# Fitting a minibinder to Giardia cytochrome b5

How does a small protein cover an oily surface without burying a charge or leaving a polar group unpaired? This site on outer mitochondrial membrane cytochrome b5 from Giardia poses that problem by mixing aromatic and aliphatic side chains with histidines and arginines.

Target sequence: MSEHHGRPSGVAFLMQHRRIKGVPAHVAANTNYTANQVYEHRSEDDCWVTYRGRVYDITQYLDWHPAGKDILRPFFGYDITEACNVAHSWVGIHKMIEPLHIGMLQGPPRLLQGYDYDALRTRDLRRGSPA

Starting binder, a helical protein of 77 residues: SLKEELREKMRRARELAEEVGEEEDVARFLGAVALMYIFTEVFGGSEEERDREVRELIEDAEEVIRWLEEKRRRRAQ

The two are predicted to dock like this:
């Protein structure tokens, strides 16, 4: 019998976040944040990231999955574009996080220093390659 | 594989949601599942630890599927 230590079930997620109210698309498209403003939102209870020039508030997704908080903590307030590009081959992440879109990034993204994205590329190719 | 199983559960959940009018809420759930899957694969530790996390996502999807099936059954009565 699997126990989900401190983790809400999938149905509990639906009931708690059923009324996730995103920013209307036109407001998000016309609201601008700098990377420094995004970086101010780097806590478990207030977490923003950037992806391909857009700003997303992912806080509600973190509450559902406690391991997600630990796994993502180095990236709170940072850009996740390259990390996501390395890993996914079948998931259209753009569409899946769109409800969390809150604004556009002005200027360059804040990149996590010292993270070895090349190591991730090598790991992902070997793990995901059928041949 | 666990990846293929998760993909199949996500597809099934989306189909059922359309049948019972829960498309928007289930799409949000599936977005969270997809995001957690990606983070697990990119940032997770050992293969054993990553497989454990993916199995938990599958279990969550299965729970939502059962919830949707019950909703469909109640509407049919």
């Amino acid at each position: 019998m699997s126990e989900h230590h401190g983790r809400p079930s999938g149905v509990a997620f639906l009931m708690q976040h059923r009324r996730i109210k995103g920013v209307p698309a036109h407001v998000a498209a016309n609201t601008n944040y700098t990377a420094n403003q995004v970086y101010e939102h780097r806590s478990e209870d207030d977490c923003w990231v950037t992806y391909r020039g857009r700003v997303y508030d992912i806080t509600q997704y973190l509450d559902w999955h406690p391991a997600g908080k630990d796994i993502l903590r180095p990236f709170f307030g940072y850009d996740i574009t390259e990390a996501c590009n390395v890993a996914h081959s079948w998931v259209g992440i753009h569409k899946m996080i769109e409800p969390l879109h809150i604004g556009m990034l002005q200027g360059p993204p804040r990149l996590l220093q010292g993270y070895d994205y090349d190591a991730l590329r090598t790991r992902d190719l070997r793990r995901g390659s059928p041949a | 594989s666990l990846k293929e199983e998760l993909r199949e559960k996500m597809r099934r959940a989306r189909e059922l949601a359309e049948e019972v009018g829960e498309e928007e809420d289930v799409a949000r759930f599936l977005g969270a599942v997809a995001l957690m899957y990606i983070f697990t694969e990119v940032f997770g530790g050992s293969e054993e630890e990553r497989d454990r996390e993916v199995r938990e996502l599958i279990e969550d999807a299965e729970e939502v599927i059962r919830w949707l099936e019950e909703k469909r059954r109640r509407r049919a009565q």

Every structure and every change in binding here is predicted by computation, and none is confirmed by measurement. Each round makes replacements in the best binder so far, called the working design.

## Round 1: Val42Lys, Glu56Tyr, Glu63His

Problem: In binder helix 2, Val42 touches target Ala87 and Leu120. In helix 3, Glu56 pairs with target Arg7, and Glu63 hydrogen-bonds to target Ser9 and Gly10. What would you expect these replacements to do to binding?

Solution: Probably weaken it. No reliable pose emerges, but placing lysine's charge among nonpolar neighbours is one plausible cost.

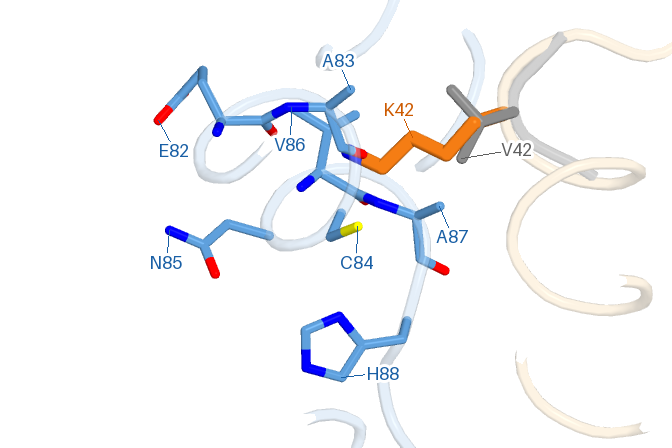
Val42Lys is overlaid on the earlier pose near target Ala83 and Ala87, with the old side chain gray, the new one orange and target residues blue. The close-ups each come from a single predicted structure, whose polar contacts are dashed; the text follows the consensus of the predictions, so the two can differ.

## Round 2: Glu22Pro, Phe39Met, Val64Ile

Problem: In helix 2, Glu22 pairs with target Arg18, and Phe39 meets target Leu72 and Ile80. In helix 3, Val64 covers target Gly10, Val11 and Leu14. Is the edited binder weaker or stronger?

Solution: Neither, by prediction. Pro22 loses the salt bridge, Met39 keeps target Leu72, and Ile64 keeps valine's neighbours. Preserving nonpolar character may be enough here.

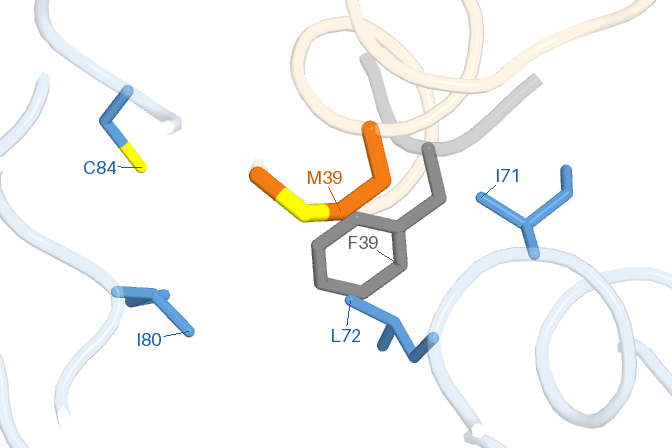
Phe39Met is shown with target Leu72 and Ile80.

## Round 3: Glu56Ile, Val64Phe

Problem: Binder Glu56 pairs with target Arg7, while Val64 rests on target Gly10, Val11 and Leu14. What outcome do you expect relative to the working design?

Solution: Binding is likely comparable. Ile56 only grazes target Arg7, and Phe64 retains target Val11 and Leu14. The salt bridge seems dispensable, and position 64 appears to accept extra bulk.

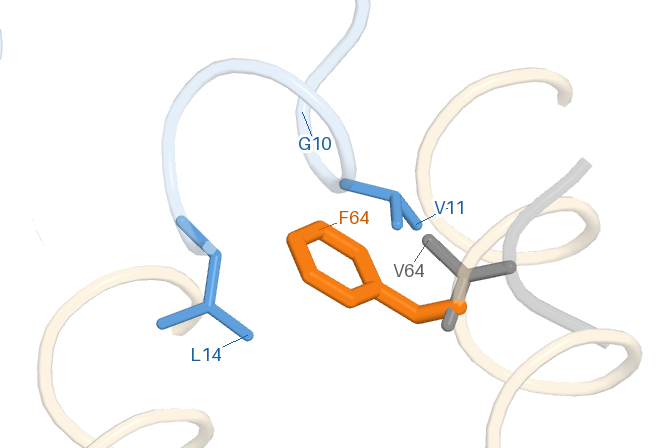
Val64Phe is shown with target Gly10, Val11 and Leu14.

## Round 4: Val26Ile, Ala34Ile, Phe39Lys

Problem: Along helix 2, Val26 grazes target Leu14, Ala34 touches target Met96, and Phe39 meets target Leu72 and Ile80. Do these replacements leave the target bound more firmly?

Solution: No, less firmly in the prediction, with no dependable pose. Burying lysine in an oily patch is a likely penalty, though the larger residues at 26 and 34 may contribute.

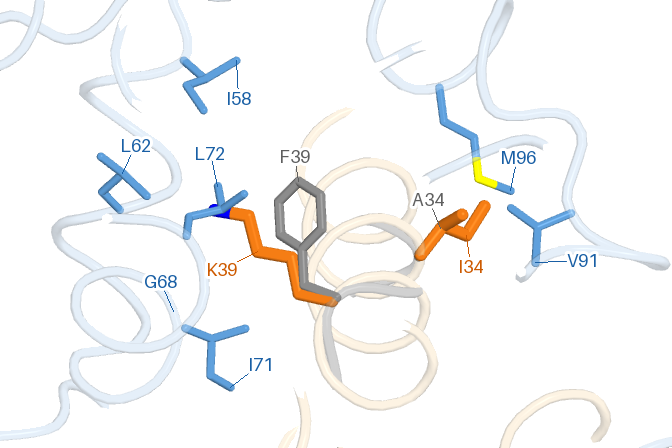
Ala34Ile and Phe39Lys are overlaid on the earlier pose near target Leu72 and Met96.

## Round 5: Val42Ile, Phe43Gln

Problem: At the end of helix 2, Val42 touches target Ala87 and Leu120, and Phe43 lies against target Ile71, Phe75, Ala83 and Tyr115. What, if anything, should these replacements do to binding?

Solution: Probably nothing. Gln43 keeps only target Ile71, but Ile42 now reaches target Phe75, Ala83 and Tyr115. One residue may be compensating for its neighbour.

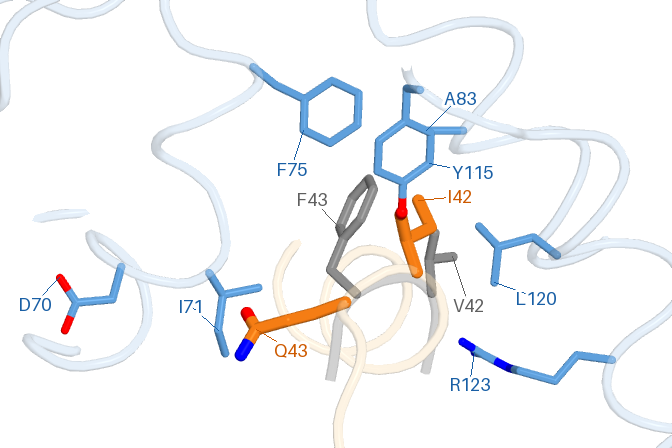
Val42Ile and Phe43Gln are shown with target Ile71, Phe75 and Tyr115.

## Round 6: Glu41Asp, Gly45Trp, Glu63Val

Problem: Binder Glu41 pairs with target Arg127 and makes a backbone hydrogen bond to target Arg123, which the binder's loop residue Gly45 grazes. Glu63 hydrogen-bonds to target Ser9 and Gly10. Weaker or stronger with these replacements?

Solution: Weaker, as modelled, and the pose is uncertain. A bulky tryptophan could strain the loop, and valine cannot reproduce glutamate's side-chain hydrogen bonds.

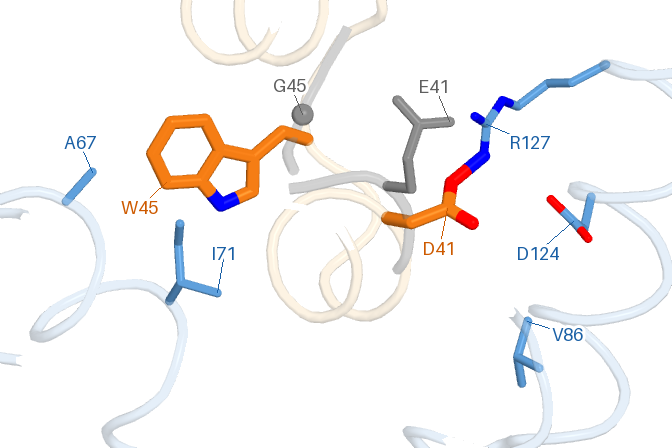
Glu41Asp and Gly45Trp are shown with target Ile71, Asp124 and Arg127.

## Round 7: Arg28Lys, Glu53Phe

Problem: Arg28 in helix 2 touches target Ile20 and makes a backbone hydrogen bond to target Tyr61. Glu53 in helix 3 hydrogen-bonds to target His65. How should the variant compare with the working design?

Solution: It likely binds comparably. Lys28 preserves arginine's contacts, while Phe53 lies against target His65, Ala67 and Ile71. The new packing may offset the lost hydrogen bond.

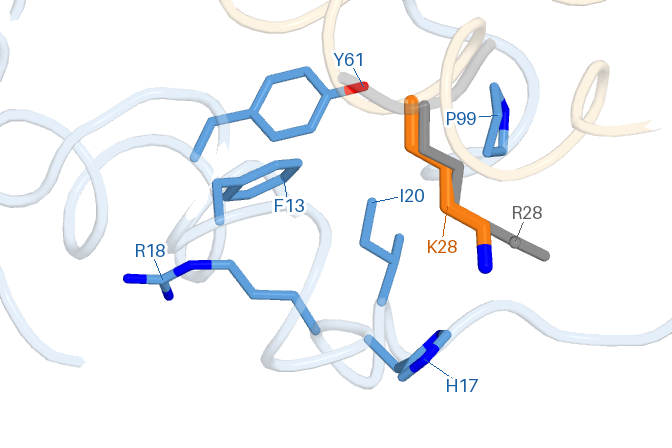
Arg28Lys is shown with target Ile20 and Tyr61.

## Round 8: Lys3Arg, Val42Ala, Trp67Lys

Problem: Lys3 in helix 1 touches target Trp90, Val42 meets target Ala87 and Leu120, and Trp67 in helix 3 covers target Val11, Leu14 and Met15. Does this variant hold the target more firmly?

Solution: No, about as firmly, by prediction. Arg3 grazes target Trp90, Lys67 keeps target Val11, and Ala42 keeps target Leu120 while adding a backbone hydrogen bond to target Arg123. The contacts do not clearly explain why the lost packing costs so little.

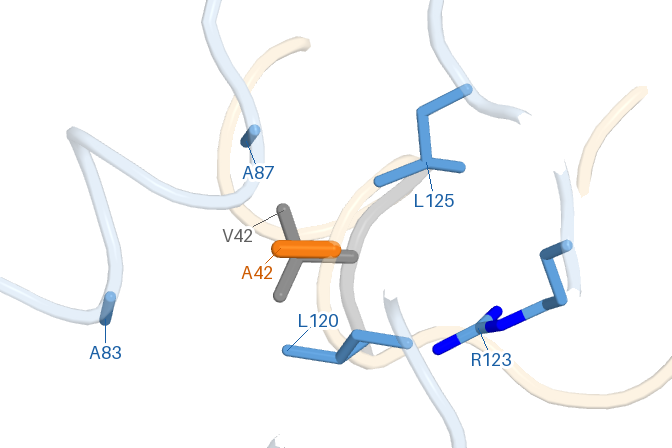
Val42Ala is shown with target Ala87, Leu120 and Arg123.

## Round 9: Lys3Glu, Phe43Leu

Problem: Binder Lys3 rests on target Trp90, and Phe43 on target Ile71, Phe75, Ala83 and Tyr115. What would you expect this pair to do to binding?

Solution: Probably strengthen it, and both replacements enter the working design. Glu3 forms a salt bridge with target Arg127, while Leu43 retains target Ile71, Phe75 and Tyr115. Either charge complementarity or a better aliphatic fit could be responsible.

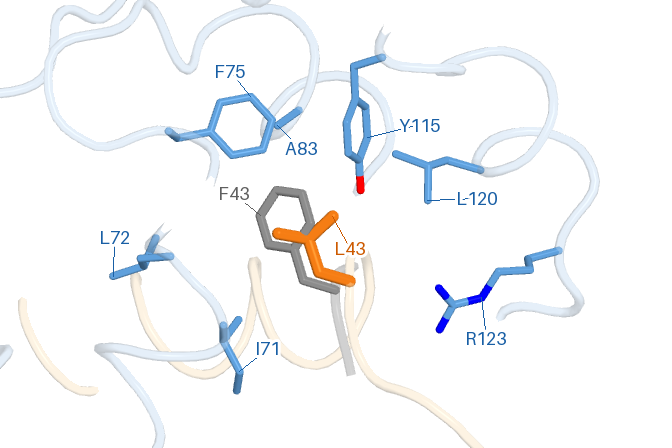
Phe43Leu is shown with target Ile71, Phe75 and Tyr115.

## Round 10: Gly44Gln, Asp60Ile

Problem: In the binder's loop, Gly44 makes a backbone hydrogen bond to target Arg123. Asp60 in helix 3 pairs with target Arg7 and touches target Gly10 and Trp64. Is the variant weaker or stronger?

Solution: Weaker, as computed. Gln44 loses the hydrogen bond, and Ile60 keeps its neighbours but cannot form a salt bridge. Either polar loss could matter.

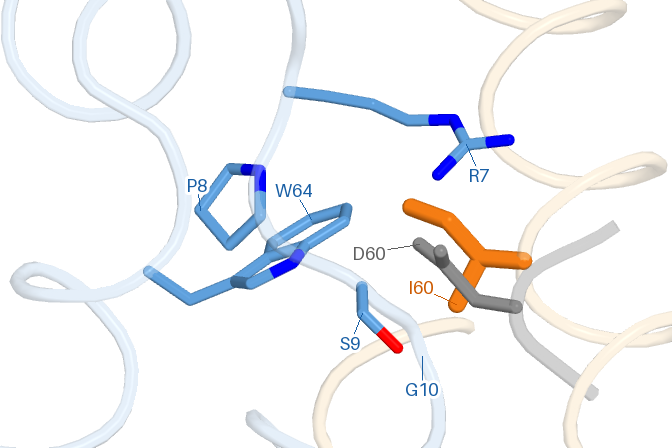
Asp60Ile is shown with target Arg7, Gly10 and Trp64.

## Round 11: Leu57Ala, Trp67Met

Problem: In helix 3, Leu57 touches target Trp64, and Trp67 covers target Val11, Leu14 and Met15. What outcome do you expect against the working design?

Solution: Binding is likely impaired. Ala57 scarcely reaches target Trp64, and Met67 loses target Met15. Since round 8 tolerates losing the binder's tryptophan, the shortened residue 57 is the likelier cause.

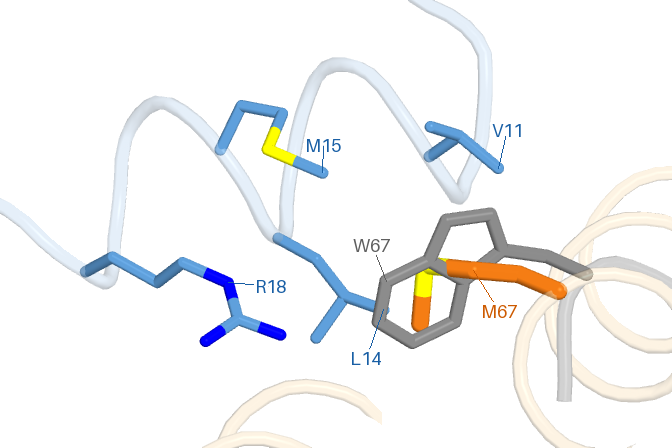
Trp67Met is shown with target Val11, Leu14 and Met15.

## Round 12: Met36His, Glu41Pro, Gly44Val

Problem: Met36 in helix 2 meets target His65, Gly68 and Leu72. Glu41 pairs with target Arg126 and Arg127, and both Glu41 and Gly44 make backbone hydrogen bonds to target Arg123. Do these replacements leave the target bound more firmly?

Solution: Yes, far more firmly in the prediction, and all three are carried forward. His36 hydrogen-bonds to target Tyr61 and rests against it and target His65. Pro41 and Val44 keep the backbone bonds, although Glu41's salt bridges disappear. The pose shifts, bringing binder Leu35 onto target Leu100 and Tyr37 onto target Ile93. Histidine's compact polar ring may suit its aromatic neighbours, while proline and valine may restrict the helix end and loop. Their separate effects are unknown.

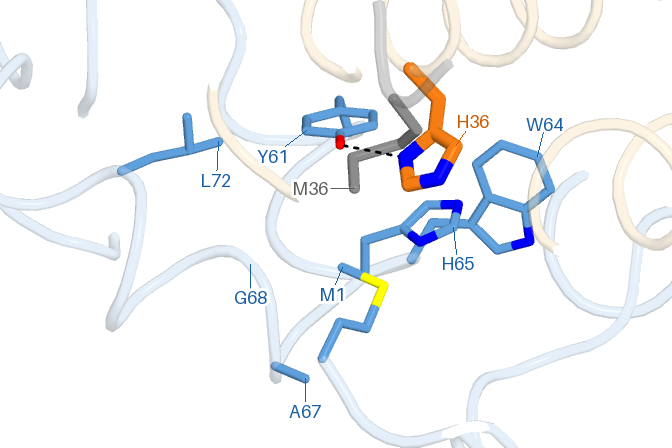
Met36His is shown with target Tyr61, Trp64 and His65.

## Round 13: Ala34Ile, Asp60Tyr

Problem: Binder Ala34 now touches target Ile93 and Met96, while Asp60 pairs with target Arg7 and hydrogen-bonds to the backbone of target Gly10. What should these larger residues do to binding?

Solution: Probably weaken it greatly. Ile34 meets target Trp90 and Met96, Tyr60 hydrogen-bonds to target Arg7 and Pro8, and the pose shifts, taking Leu35 off target Leu100. Added bulk may displace the binder, and the new bonds may not repay the lost salt bridge.

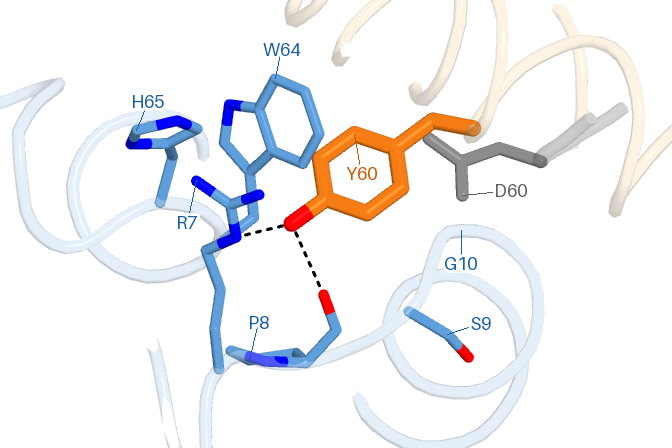
Asp60Tyr is shown with target Arg7, Pro8 and Trp64.

## Round 14: Glu22Gln, Phe29Leu, His36Tyr

Problem: Along helix 2, Glu22 pairs with target Arg18, Phe29 sits among target Gly10, Phe13, Leu14 and Trp64, and His36 hydrogen-bonds to target Tyr61. Weaker or stronger after these replacements?

Solution: Far weaker, by prediction, with no trustworthy pose. Leucine may underfill phenylalanine's space, and tyrosine may be too long for histidine's. Round 2 suggests that the salt bridge matters less.

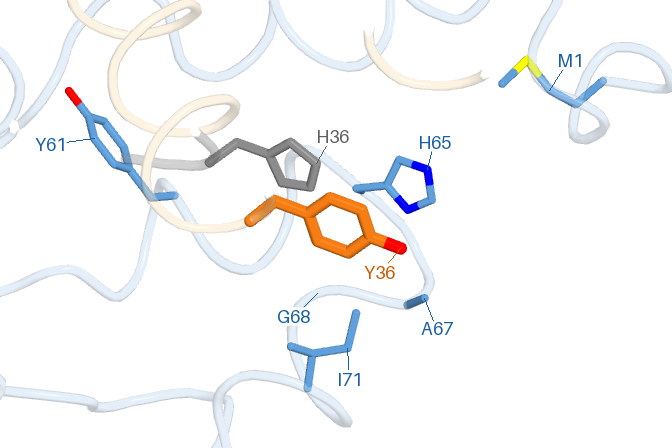
His36Tyr is shown with target Tyr61 and His65.

## Round 15: Arg28Ser, Leu35Trp, Asp60Thr

Problem: Binder Arg28 now hydrogen-bonds to target Gln60 and Pro99. Leu35 nestles among target Ile58, Tyr61, Ile97 and Leu100, and Asp60 pairs with target Arg7. How should binding compare with the working design?

Solution: It is likely much impaired, and the binder cannot be placed reliably. Tryptophan may overfill leucine's pocket, while the other replacements remove charged groups that had partners.

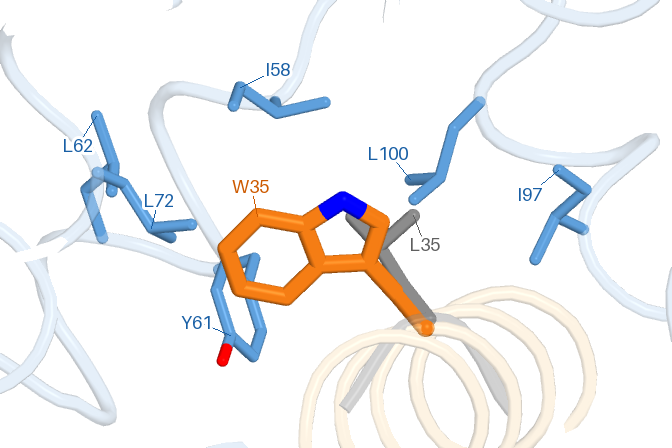
Leu35Trp is overlaid on the earlier pose among target Ile58, Tyr61, Ile97 and Leu100.

## Round 16: Arg7Ile, His36Phe

Problem: The binder's own Arg7, in helix 1, rests on target Trp90, and His36 hydrogen-bonds to target Tyr61. Is the target held more firmly with nonpolar residues here?

Solution: No, far less firmly, as modelled. Ile7 keeps target Trp90, while Phe36 touches target Trp64 and His65 but cannot make histidine's hydrogen bond. This suggests that a ring alone is insufficient at position 36.

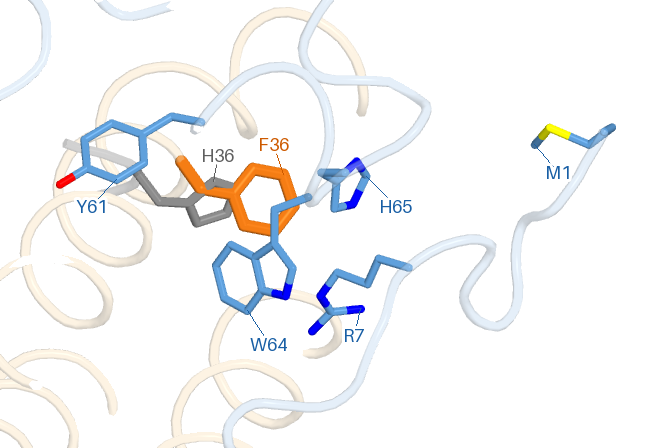
His36Phe is shown with target Tyr61, Trp64 and His65.

## Round 17: Arg52Tyr, Leu57Ile

Problem: In helix 3, Arg52 forms a salt bridge with target Glu3, and Leu57 touches target Trp64. What effect on binding, if any, would you expect?

Solution: Probably a large weakening. Tyr52 finds no lasting partner, Ile57 only brushes target Trp64, and the pose shifts. Both the lost charge pair and isoleucine's different branching could contribute.

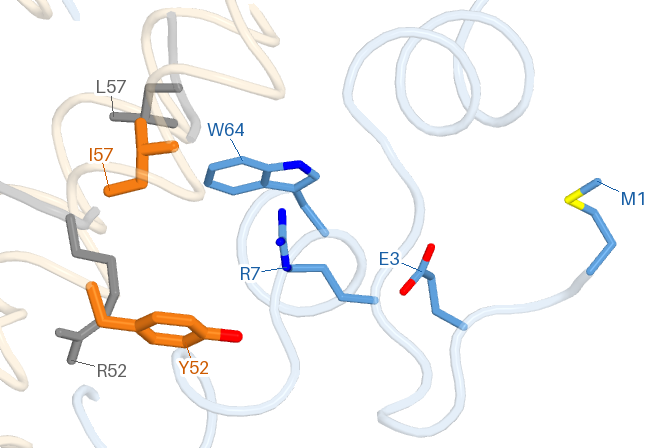
Arg52Tyr and Leu57Ile are shown with target Glu3 and Trp64.

## Round 18: Arg7Met, Thr40Ile

Problem: Binder Arg7 lies against target Trp90, while Thr40 in helix 2 has no consistent target partner. Is the edited binder weaker or stronger?

Solution: Neither, as computed, so the working design stays. Met7 retains target Trp90, and Ile40 only grazes target Arg127. Position 7 seems not to need a charge, which points toward His36Phe as the main cost in round 16.

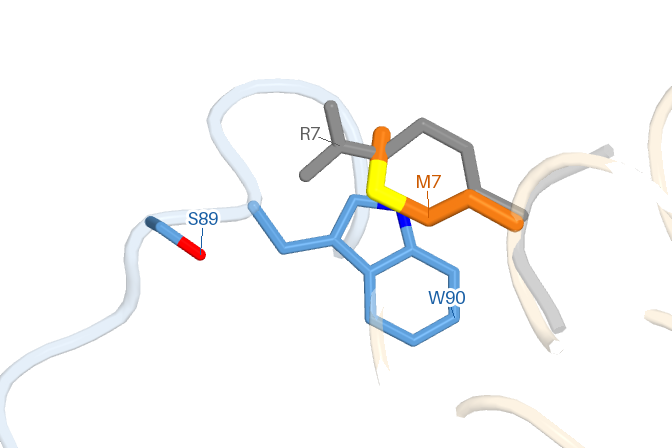
Arg7Met is shown with target Ser89 and Trp90.

## Round 19: Gly31Leu, Phe39Tyr, Glu47Asp

Problem: In helix 2, Gly31 skims target Met96, Ile97 and Leu100, and Phe39 sits among target Ile58, Tyr61, Leu72, Ile80 and Cys84. Glu47 in helix 3 touches target Arg127. What outcome do you expect relative to the working design?

Solution: Binding is likely much impaired, and no convincing pose remains. Leucine may crowd a close approach, and tyrosine may bury an unpaired hydroxyl.

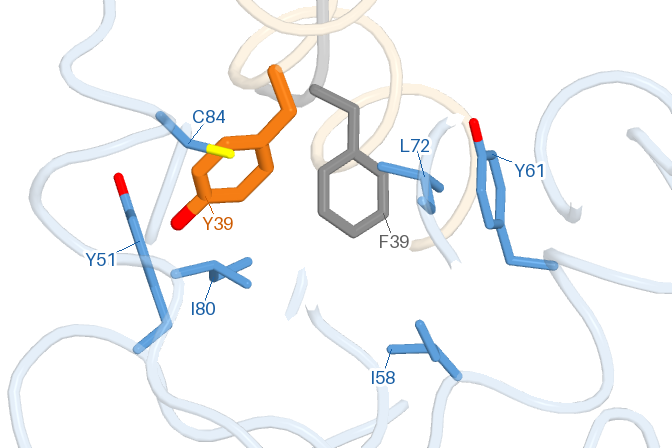
Phe39Tyr is overlaid on the earlier pose among target Ile58, Leu72, Ile80 and Cys84.

## Carried forward: Lys3Glu, Met36His, Glu41Pro, Phe43Leu, Gly44Val

The best design comes from round 12 and includes the replacements from round 9. It is predicted to bind far better than the start, with a confidently modelled interface.

Final sequence: SLEEELREKMRRARELAEEVGEEEDVARFLGAVALHYIFTPVLVGSEEERDREVRELIEDAEEVIRWLEEKRRRRAQ

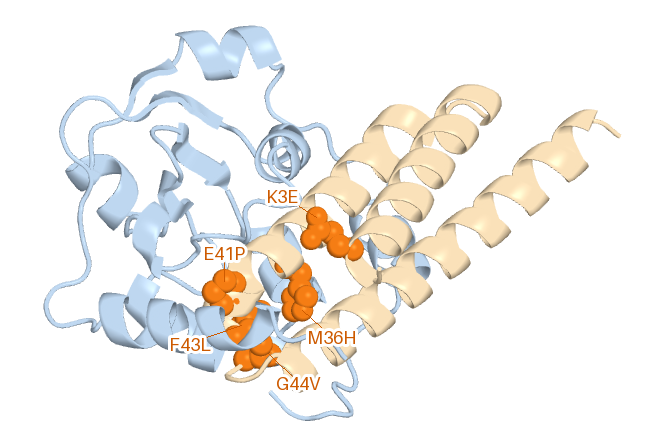
The final complex shows the target in pale blue and the binder in pale orange, with side chains that differ from the start as orange spheres.

## What this target wants

The predictions favor a closely fitted nonpolar face on binder helix 2. Phe29 meets target Phe13 and Trp64, while Leu35, Ile38 and Phe39 fill the region around target Ile58, Cys84 and Ile97. Val42 and Leu43 extend this face and appear more adaptable. At position 36, the favored residue is histidine, which both packs against and hydrogen-bonds to target Tyr61. It comes with Pro41 and Val44, which keep backbone hydrogen bonds to target Arg123.

On helix 3, the predictions favor Leu57 against target Trp64 and an acidic residue at 60 beside target Arg7, since every variant that changes either fares worse. Helix 1 covers target Trp90 with some freedom of side chain, and the salt bridges from binder positions 22 and 56 appear optional.

Because replacements always come in groups, the cautions remain inferences. The predictions favor avoiding lysine at binder positions 39 and 42, a hydroxyl at 39, extra bulk at 31, 34 and 35, and phenylalanine or tyrosine in place of His36.